The target is a transposase from Actinomycetes, an enzyme of the kind that moves DNA segments. Its binding site is mostly helical, a hydrophobic patch bordered by polar and charged side chains.

Target sequence: MLTGRRYLLAFTPEQEEFAELIGDACRVVWNTALEQRRTYRQRGVFIGYVEQARQMAEAKKDFPWLAEAPSHPLQQTLRDLEKACRTHGTFKVHRRSKRKSAPRFRFPDPKHLTVERISRRWGRVRLPKLGWVRFRWTRSLGGELRPC

Starting 64-residue minibinder: MRIYRDGDYLKIAFFVGGKLVVKTLPFRFDPSDPSADFKARMVYSLAYEEMNPEEFEKLLEELR

Predicted structure:
């Protein structure tokens, strides 16, 4: 799912519950937007990220749990869907099933977030509506990929 | 799946395990609302995941 660097977040129990809400919201957004793209495509009409994001933003007025989730993971979900549809074809992109696995969502690259190193092996990142979240600090070359 | 108007509300009709399910969406029809299609499909996506009439009704009540 993620196409870039992945960070393993260490949630508190309360953060884990909220992370599940975020993941559920993103799954529903993915499935909703995919179904919309499929229906439009069957009629020979394209609907893209910009319009779906606008409709999602308005839908928050009627779905409190959607409004409770941070905006960025929801928007990123729609961007990821558009990329998937471009890469594989709208009818080959799969729905995301409700399951017991870890939530599927992502935040932006940490260099665009407030990140602090707490110790040699731990950092924390401030995420919208989640607050400070700890993660295992692993050396990174500024987001650059180095051959090992 | 079909979305259609019935009075002041939209309805959604779809099949679950070969059985037709028809539900009234929990928001008023507003022809000026650009999100009406997205919202209707969101209800469908939630219904598809639940597959249980009682849980689906609970979801609709929470949306009201």
């Amino acid at each position: 799912m993620l196409t870039g660097r992945r960070y393993l977040l260490a949630f508190t129990p309360e953060q884990e519950e909220f992370a599940e809400l975020i993941g559920d919201a993103c799954r529903v957004v993915w499935n909703t937007a995919l179904e919309q793209r499929r229906t439009y495509r069957q009629r020979g009409v394209f609907i893209g990220y910009v319009e779906q994001a606008r409709q999602m933003a308005e839908a928050k007025k009627d779905f409190p749990w959607l409004a409770e989730a941070p905006s960025h993971p929801l928007q990123q979900t729609l961007r990821d869907l558009e990329k998937a549809c471009r890469t594989h074809g709208t009818f080959k992109v799969h729905r995301r099933s409700k399951r017991k696995s870890a939530p599927r969502f992502r935040f932006p690259d940490p260099k665009h977030l407030t990140v602090e190193r707490i110790s040699r092996r731990w950092g924390r990142v401030r995420l919208p509506k989640l607050g400070w979240v700890r993660f295992r600090w692993t050396r990174s070359l500024g987001g650059e990929l180095r051959p090992c | 799946m079909r979305i259609y108007r019935d009075g002041d509300y939209l309805k959604i009709a779809f099949f679950v395990g070969g059985k037709l399910v028809v539900k009234t969406l929990p928001f008023r029809f507003d022809p000026s609302d650009p999100s009406a299609d997205f919202k209707a499909r969101m209800v469908y996506s939630l219904a598809y995941e639940e597959m249980n009439p009682e849980e689906f009704e609970k979801l609709l009540e929470e949306l009201r």

The binder docks mainly through its first helix. All structures here come from modelling, and every effect on binding is calculated from them, not measured.

## Mutant 1: Y44F, E50D

Y44F with E50D leaves predicted binding about the same, so the starting sequence remains the working design. Neither ring at binder position 44 makes steady contact. In a binder loop, Glu50 only grazes target Lys98, whereas Asp50 forms a salt bridge with it, to no evident benefit.

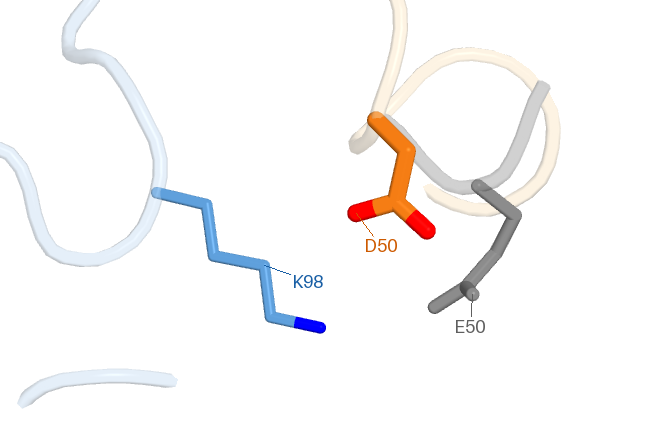
E50D beside target Lys98, with the old side chain gray, the new one orange and target residues blue. Dashes in these pictures mark polar contacts in a single prediction; only those that persist from model to model count as bonds in the text.

## Mutant 2: F38A, K39V, R41F

Together, F38A, K39V and R41F underperform in silico. Originally, Phe38 lies against target Thr32, Ala33, Gln55 and Met56, while Lys39 and Arg41 pair with target Asp62 and Glu35, respectively. The mutant cannot be placed reliably, plausibly because the ring and both charges are gone.

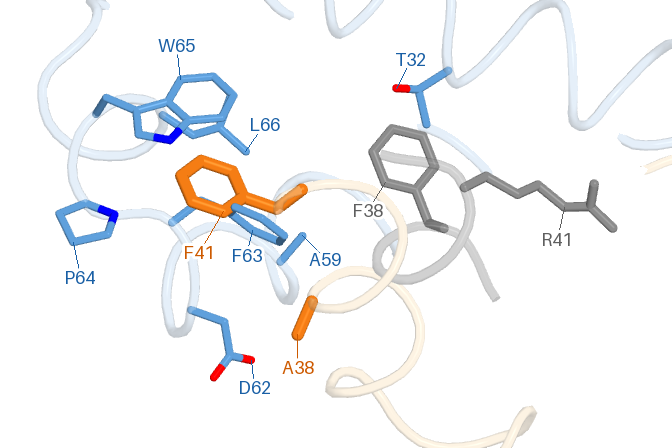
R41F and F38A on the earlier pose, with target Thr32, Ala59 and Phe63.

## Mutant 3: F38I, K39R, R41N

F38I, K39R and R41N are expected to reduce affinity. No dependable pose emerges. Arg39 preserves the binder's charge there, but isoleucine lacks the ring's broad face, and neutral asparagine cannot make a salt bridge with target Glu35.

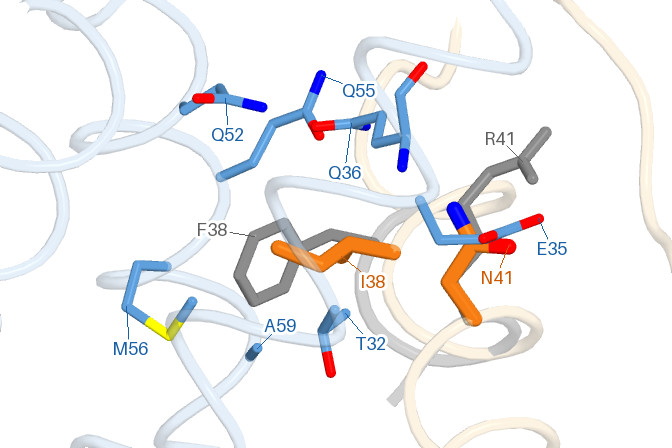
F38I and R41N near target Thr32, Glu35 and Met56.

## Mutant 4: F38L, M42R

The F38L, M42R mutant is expected to be a weaker binder. Binder Met42 normally nestles among target Val28, Phe63, Trp65 and Leu66. The new arrangement is uncertain, but burying a charge there is probably costly, and losing the Phe38 ring may contribute.

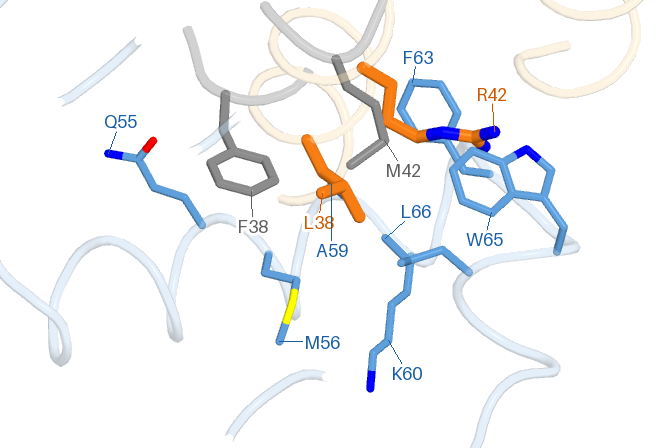
F38L and M42R on the earlier pose, with target Met56, Phe63 and Trp65.

## Mutant 5: D37S, M42Q

D37S plus M42Q is predicted to diminish binding. The docking is unresolved. Serine may be too short to keep Asp37's hydrogen bond to target Gln36, and glutamine, though close to methionine in size, brings a polar amide to a hydrophobic patch.

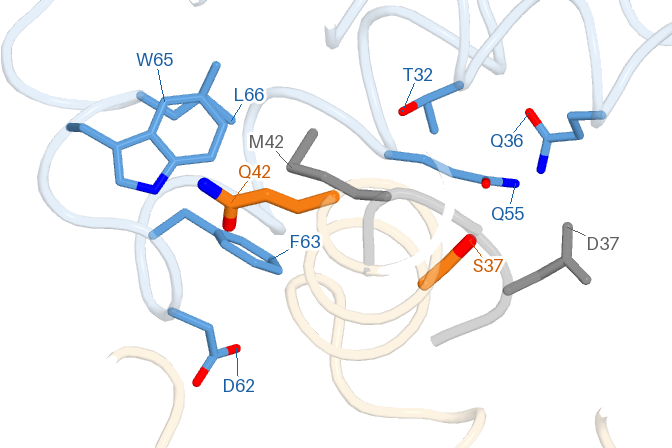
M42Q and D37S on the earlier pose, with target Gln36, Phe63 and Trp65.

## Mutant 6: F38M, S45N, L63G

With F38M, S45N and L63G, the mutant ranks about level and is not kept. Met38 retains target Gln55 and Met56 but trades Thr32 and Ala33 for Gln52. Asn45 hydrogen-bonds to target Thr32, as serine does, and adds Glu35 and Arg95. Binder position 63 stays uninvolved. Gains and losses may cancel.

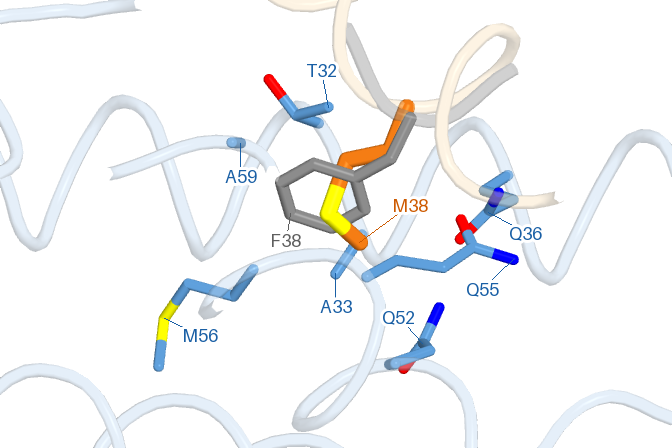
F38M among target Thr32, Gln52, Gln55 and Met56.

## Mutant 7: F38L, M42P, S45N

Combining F38L, M42P and S45N ranks worse. No convincing complex results. Asn45 is tolerated in the previous mutant, so suspicion falls on the other mutations, particularly proline, which removes Met42's long side chain and interrupts helical hydrogen bonding.

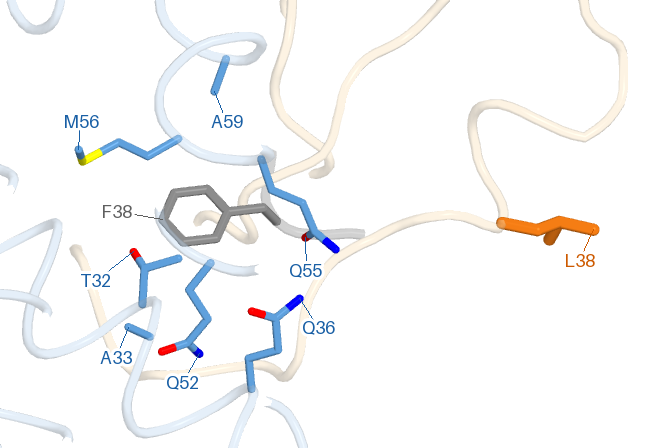
F38L on the earlier pose, with target Thr32, Gln55 and Met56.

## Mutant 8: F38H, L63I

Reduced affinity is expected from F38H with L63I. The mutant's placement is unclear. Since binder Leu63 has no lasting contact to lose, the likelier cause is the smaller, more polar ring at position 38.

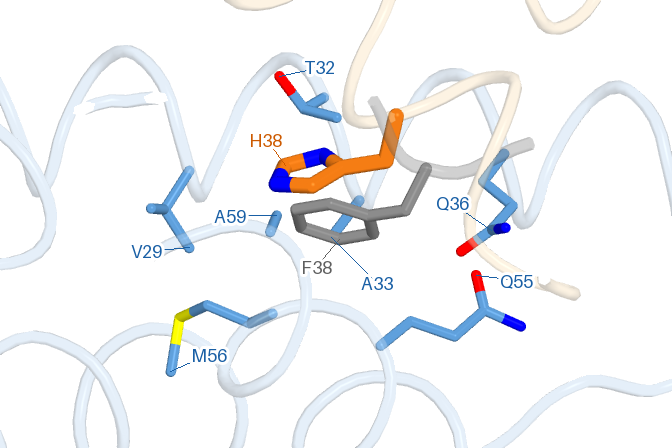
F38H on the earlier pose, with target Thr32, Ala33 and Met56.

## Mutant 9: F29Y, S35L, Y44H

The mutant carrying F29Y, S35L and Y44H outperforms the start in silico and becomes the working design. Leu35 meets target Gln55 and Glu58, as serine does, but offers more nonpolar surface. Unlike tyrosine, His44 hydrogen-bonds to target Glu35, while binder position 29 stays out of contact. Binder Phe38 also gains target Gln36 and Ala59, although Pro34 loses its backbone bond to target Gln55. No single mutation can be credited.

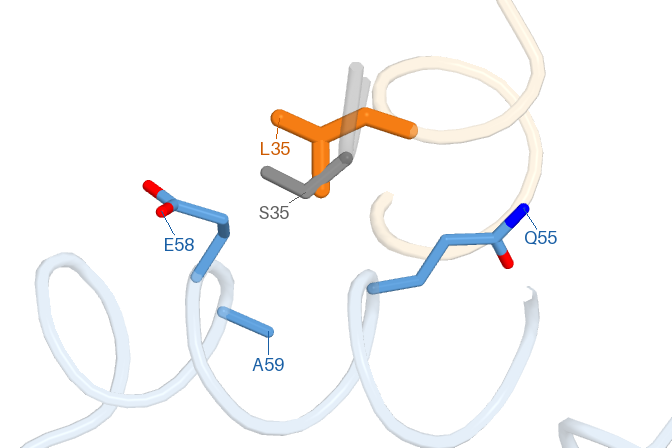
S35L beside target Gln55, Glu58 and Ala59.

## Mutant 10: P34R, L46F, P53G

P34R, L46F and P53G are predicted to diminish binding sharply. In the working design, Pro34 makes a backbone hydrogen bond to target Gln36, Leu46 touches target Val28 and Trp65, and Pro53 has no steady partner. Without a trustworthy pose, crowding by phenylalanine and lost proline rigidity remain conjectures.

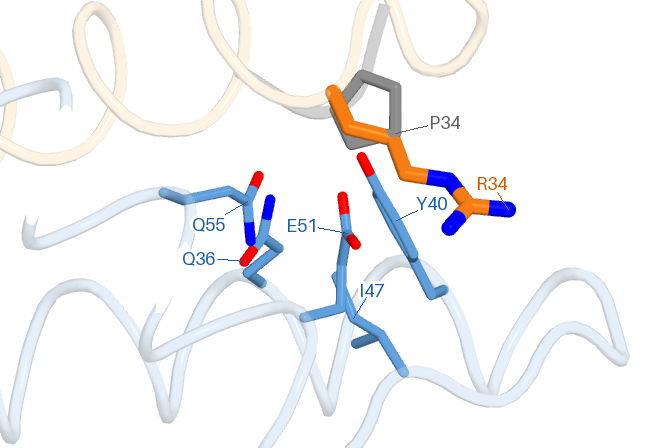
P34R near target Gln36, Tyr40 and Glu51.

## Mutant 11: D37A, R41F

The pair D37A and R41F ranks far worse. The geometry is uncertain, but neither new side chain can replace the polar links from Asp37 to target Gln36 and from Arg41 to target Glu35 and Thr39.

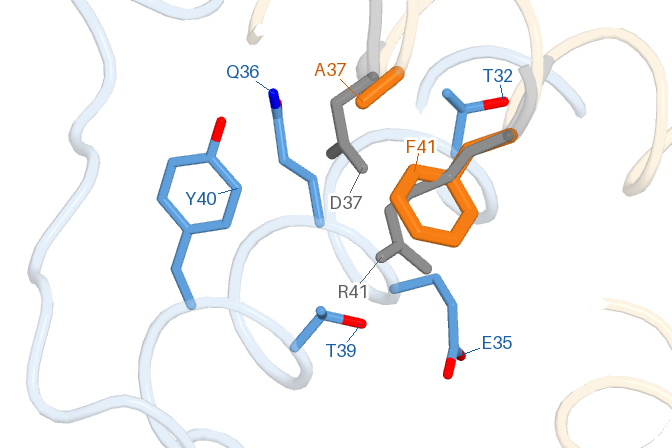
R41F and D37A facing target Glu35, Gln36 and Thr39.

## Mutant 12: L35S, R41L, H44Y

L35S, R41L and H44Y underperform in silico. Leu41 still rests on target Glu35 and Gln36 but lacks arginine's salt bridge and hydrogen bond. The two reversions also give up contacts, Ser35 with target Glu58 and Tyr44 with target Glu35, so the cost may be shared.

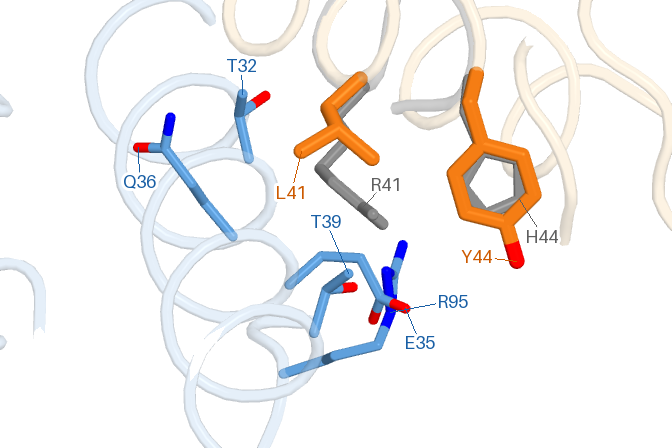
R41L and H44Y near target Glu35, Gln36 and Thr39.

## Mutant 13: F38I, R41E, P53Q

A much weaker binder is expected from F38I, R41E and P53Q. No pose is secure. Binder Glu41 could repel target Glu35, arginine's former partner, while isoleucine probably covers less of Phe38's broad footprint. Binder Pro53 has no regular contact to forfeit.

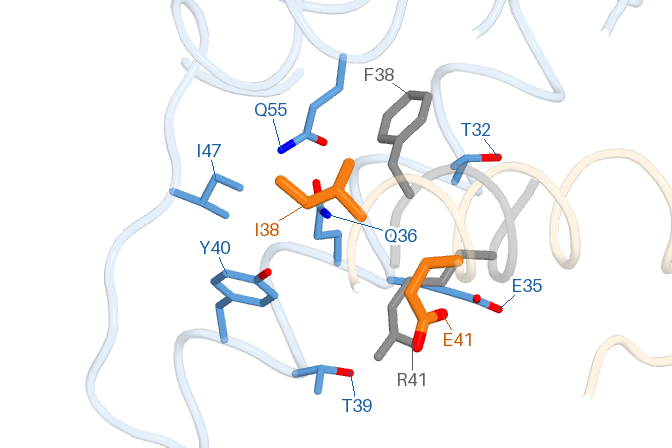
F38I and R41E on the earlier pose, with target Glu35, Gln36 and Gln55.

## Mutant 14: S45P, L46P, Y48K

S45P, L46P and Y48K are expected to reduce affinity greatly. Beforehand, Ser45 hydrogen-bonds to target Thr32, Leu46 covers target Val28 and Trp65, and Tyr48 leans on target Arg95. Consecutive prolines likely distort the binding helix, which would fit the lack of a settled pose.

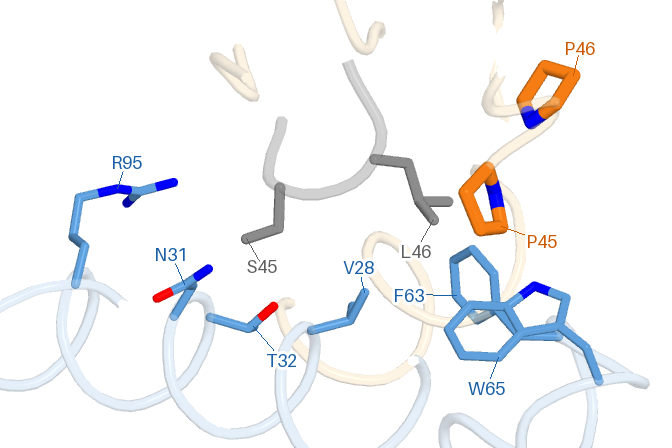
S45P and L46P on the earlier pose, with target Val28, Thr32 and Trp65.

## Mutant 15: D33N, Y48R

D33N with Y48R is predicted to boost binding greatly, and both join the working design. The contacts do not readily explain this. Arg48 lies against target Arg95, as tyrosine does, despite their like charges, and neither residue at binder position 33 makes steady contact. Elsewhere, Glu49 gains target Val28 and Leu59 gains target Trp65, while Arg41 and His44 lose their polar links to target Glu35. A more positive binder may suit the site's acidic residues, but that is inference.

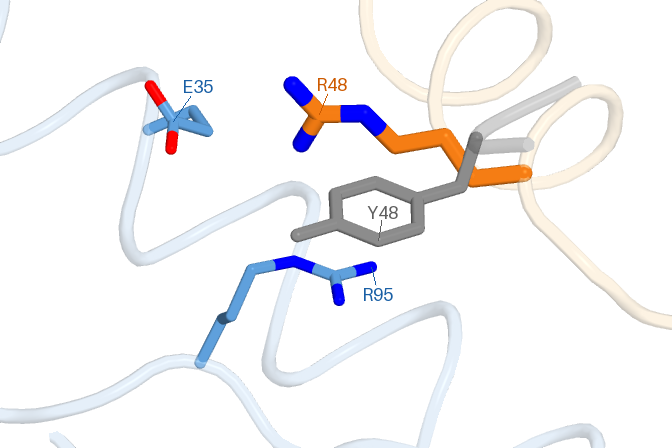
Y48R beside target Glu35 and Arg95.

## Mutant 16: I3V, L59F, R64Q

Adding I3V, L59F and R64Q ranks worse. On the binder's second helix, Phe59 touches target Phe63 in place of leucine's partner, Trp65. Gln64 loses Arg64's backbone hydrogen bond to target Asp62, and binder position 3 remains uninvolved. Ser45 also releases target Thr32, suggesting a shift in docking.

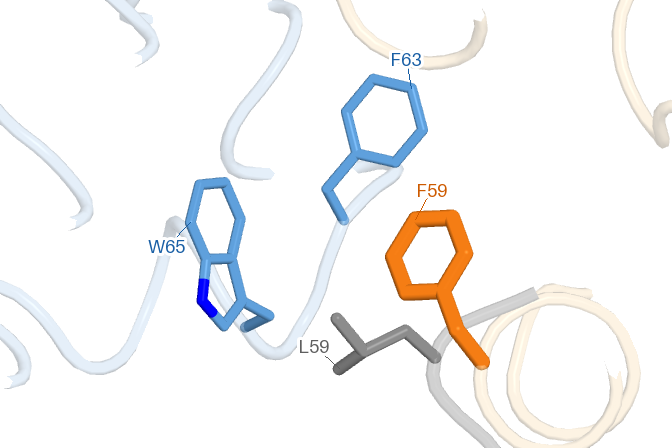
L59F with target Phe63 and Trp65.

## Mutant 17: F27Y, L35H, S45I

F27Y, L35H and S45I underperform by a wide margin in silico. Tyr27 loses phenylalanine's contact with target Phe63. His35 leaves target Gln55, touching Arg54 and hydrogen-bonding to Glu51 instead. Ile45 presses on target Asn31 and Thr32 but lacks serine's hydroxyl. Binder Phe38 and Arg41 also shed packing, so the new contacts apparently fail to repay the old.

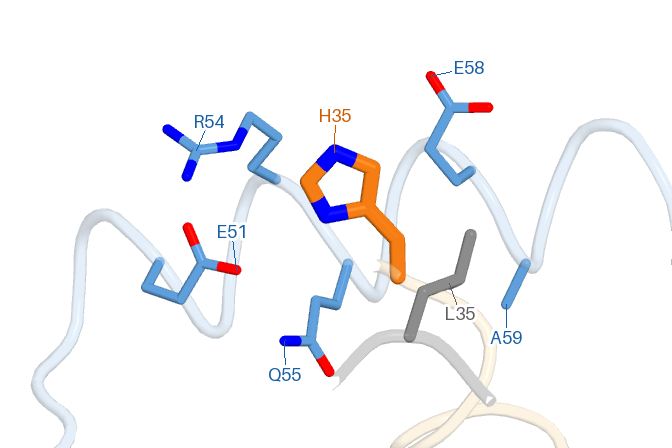
L35H among target Glu51, Arg54, Gln55 and Glu58.

## Mutant 18: K39I, L46V, R48T

Affinity is expected to fall steeply with K39I, L46V and R48T. No reliable pose shows why. Isoleucine cannot keep Lys39's salt bridge to target Asp62, valine may fall short of Leu46's target partners Val28, Phe63 and Trp65, and threonine lacks Arg48's reach toward target Arg95.

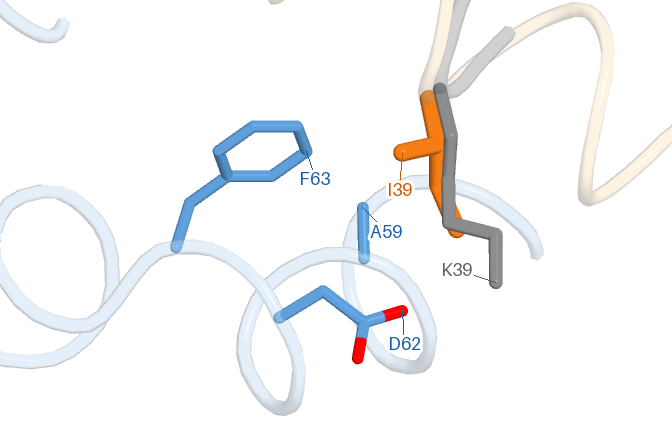
K39I near target Ala59, Asp62 and Phe63.

## The final design

The best design is mutant 15, which carries F29Y, D33N, S35L, Y44H and Y48R. It ranks far better than the start, and its interface is modelled with confidence.

Final sequence: MRIYRDGDYLKIAFFVGGKLVVKTLPFRYDPSNPLADFKARMVHSLAREEMNPEEFEKLLEELR

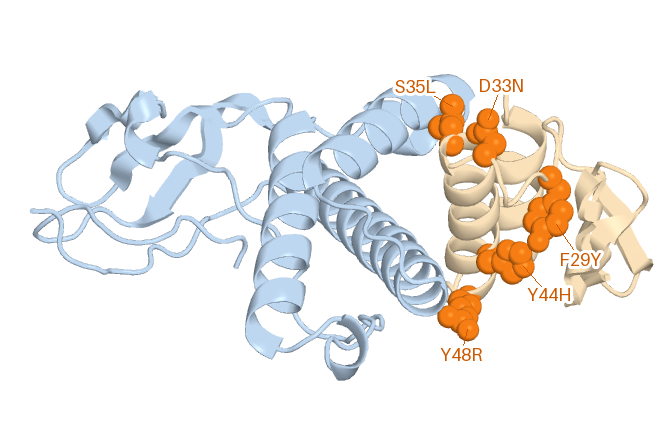
The final complex, with the target pale blue, the binder pale orange and side chains that differ from the start as orange spheres.

## What the target wants

The predictions favor a helix with a hydrophobic face. Binder Phe38 spans the surface around target Thr32, Met56 and Ala59, while Met42, Val43 and Leu46 cover the patch around target Phe63 and Trp65, supported by binder Phe27 and Leu59.

At the rim, they favor matched polar groups: Asp37 for target Gln36, Lys39 for target Asp62, Arg41 for target Thr39, a small hydrogen-bonding residue at 45 for target Thr32, and Glu49 for target Arg27. Leu35 with His44 and Tyr29, and Asn33 with Arg48, are favored on the binder as sets.

The predictions disfavor combinations that put proline in the middle or end of the binding helix, a small, branched or polar residue at 38, a polar one at 42, or an uncharged or acidic one at 39 or 41. Because every mutant carries several mutations, each single-position preference remains an inference.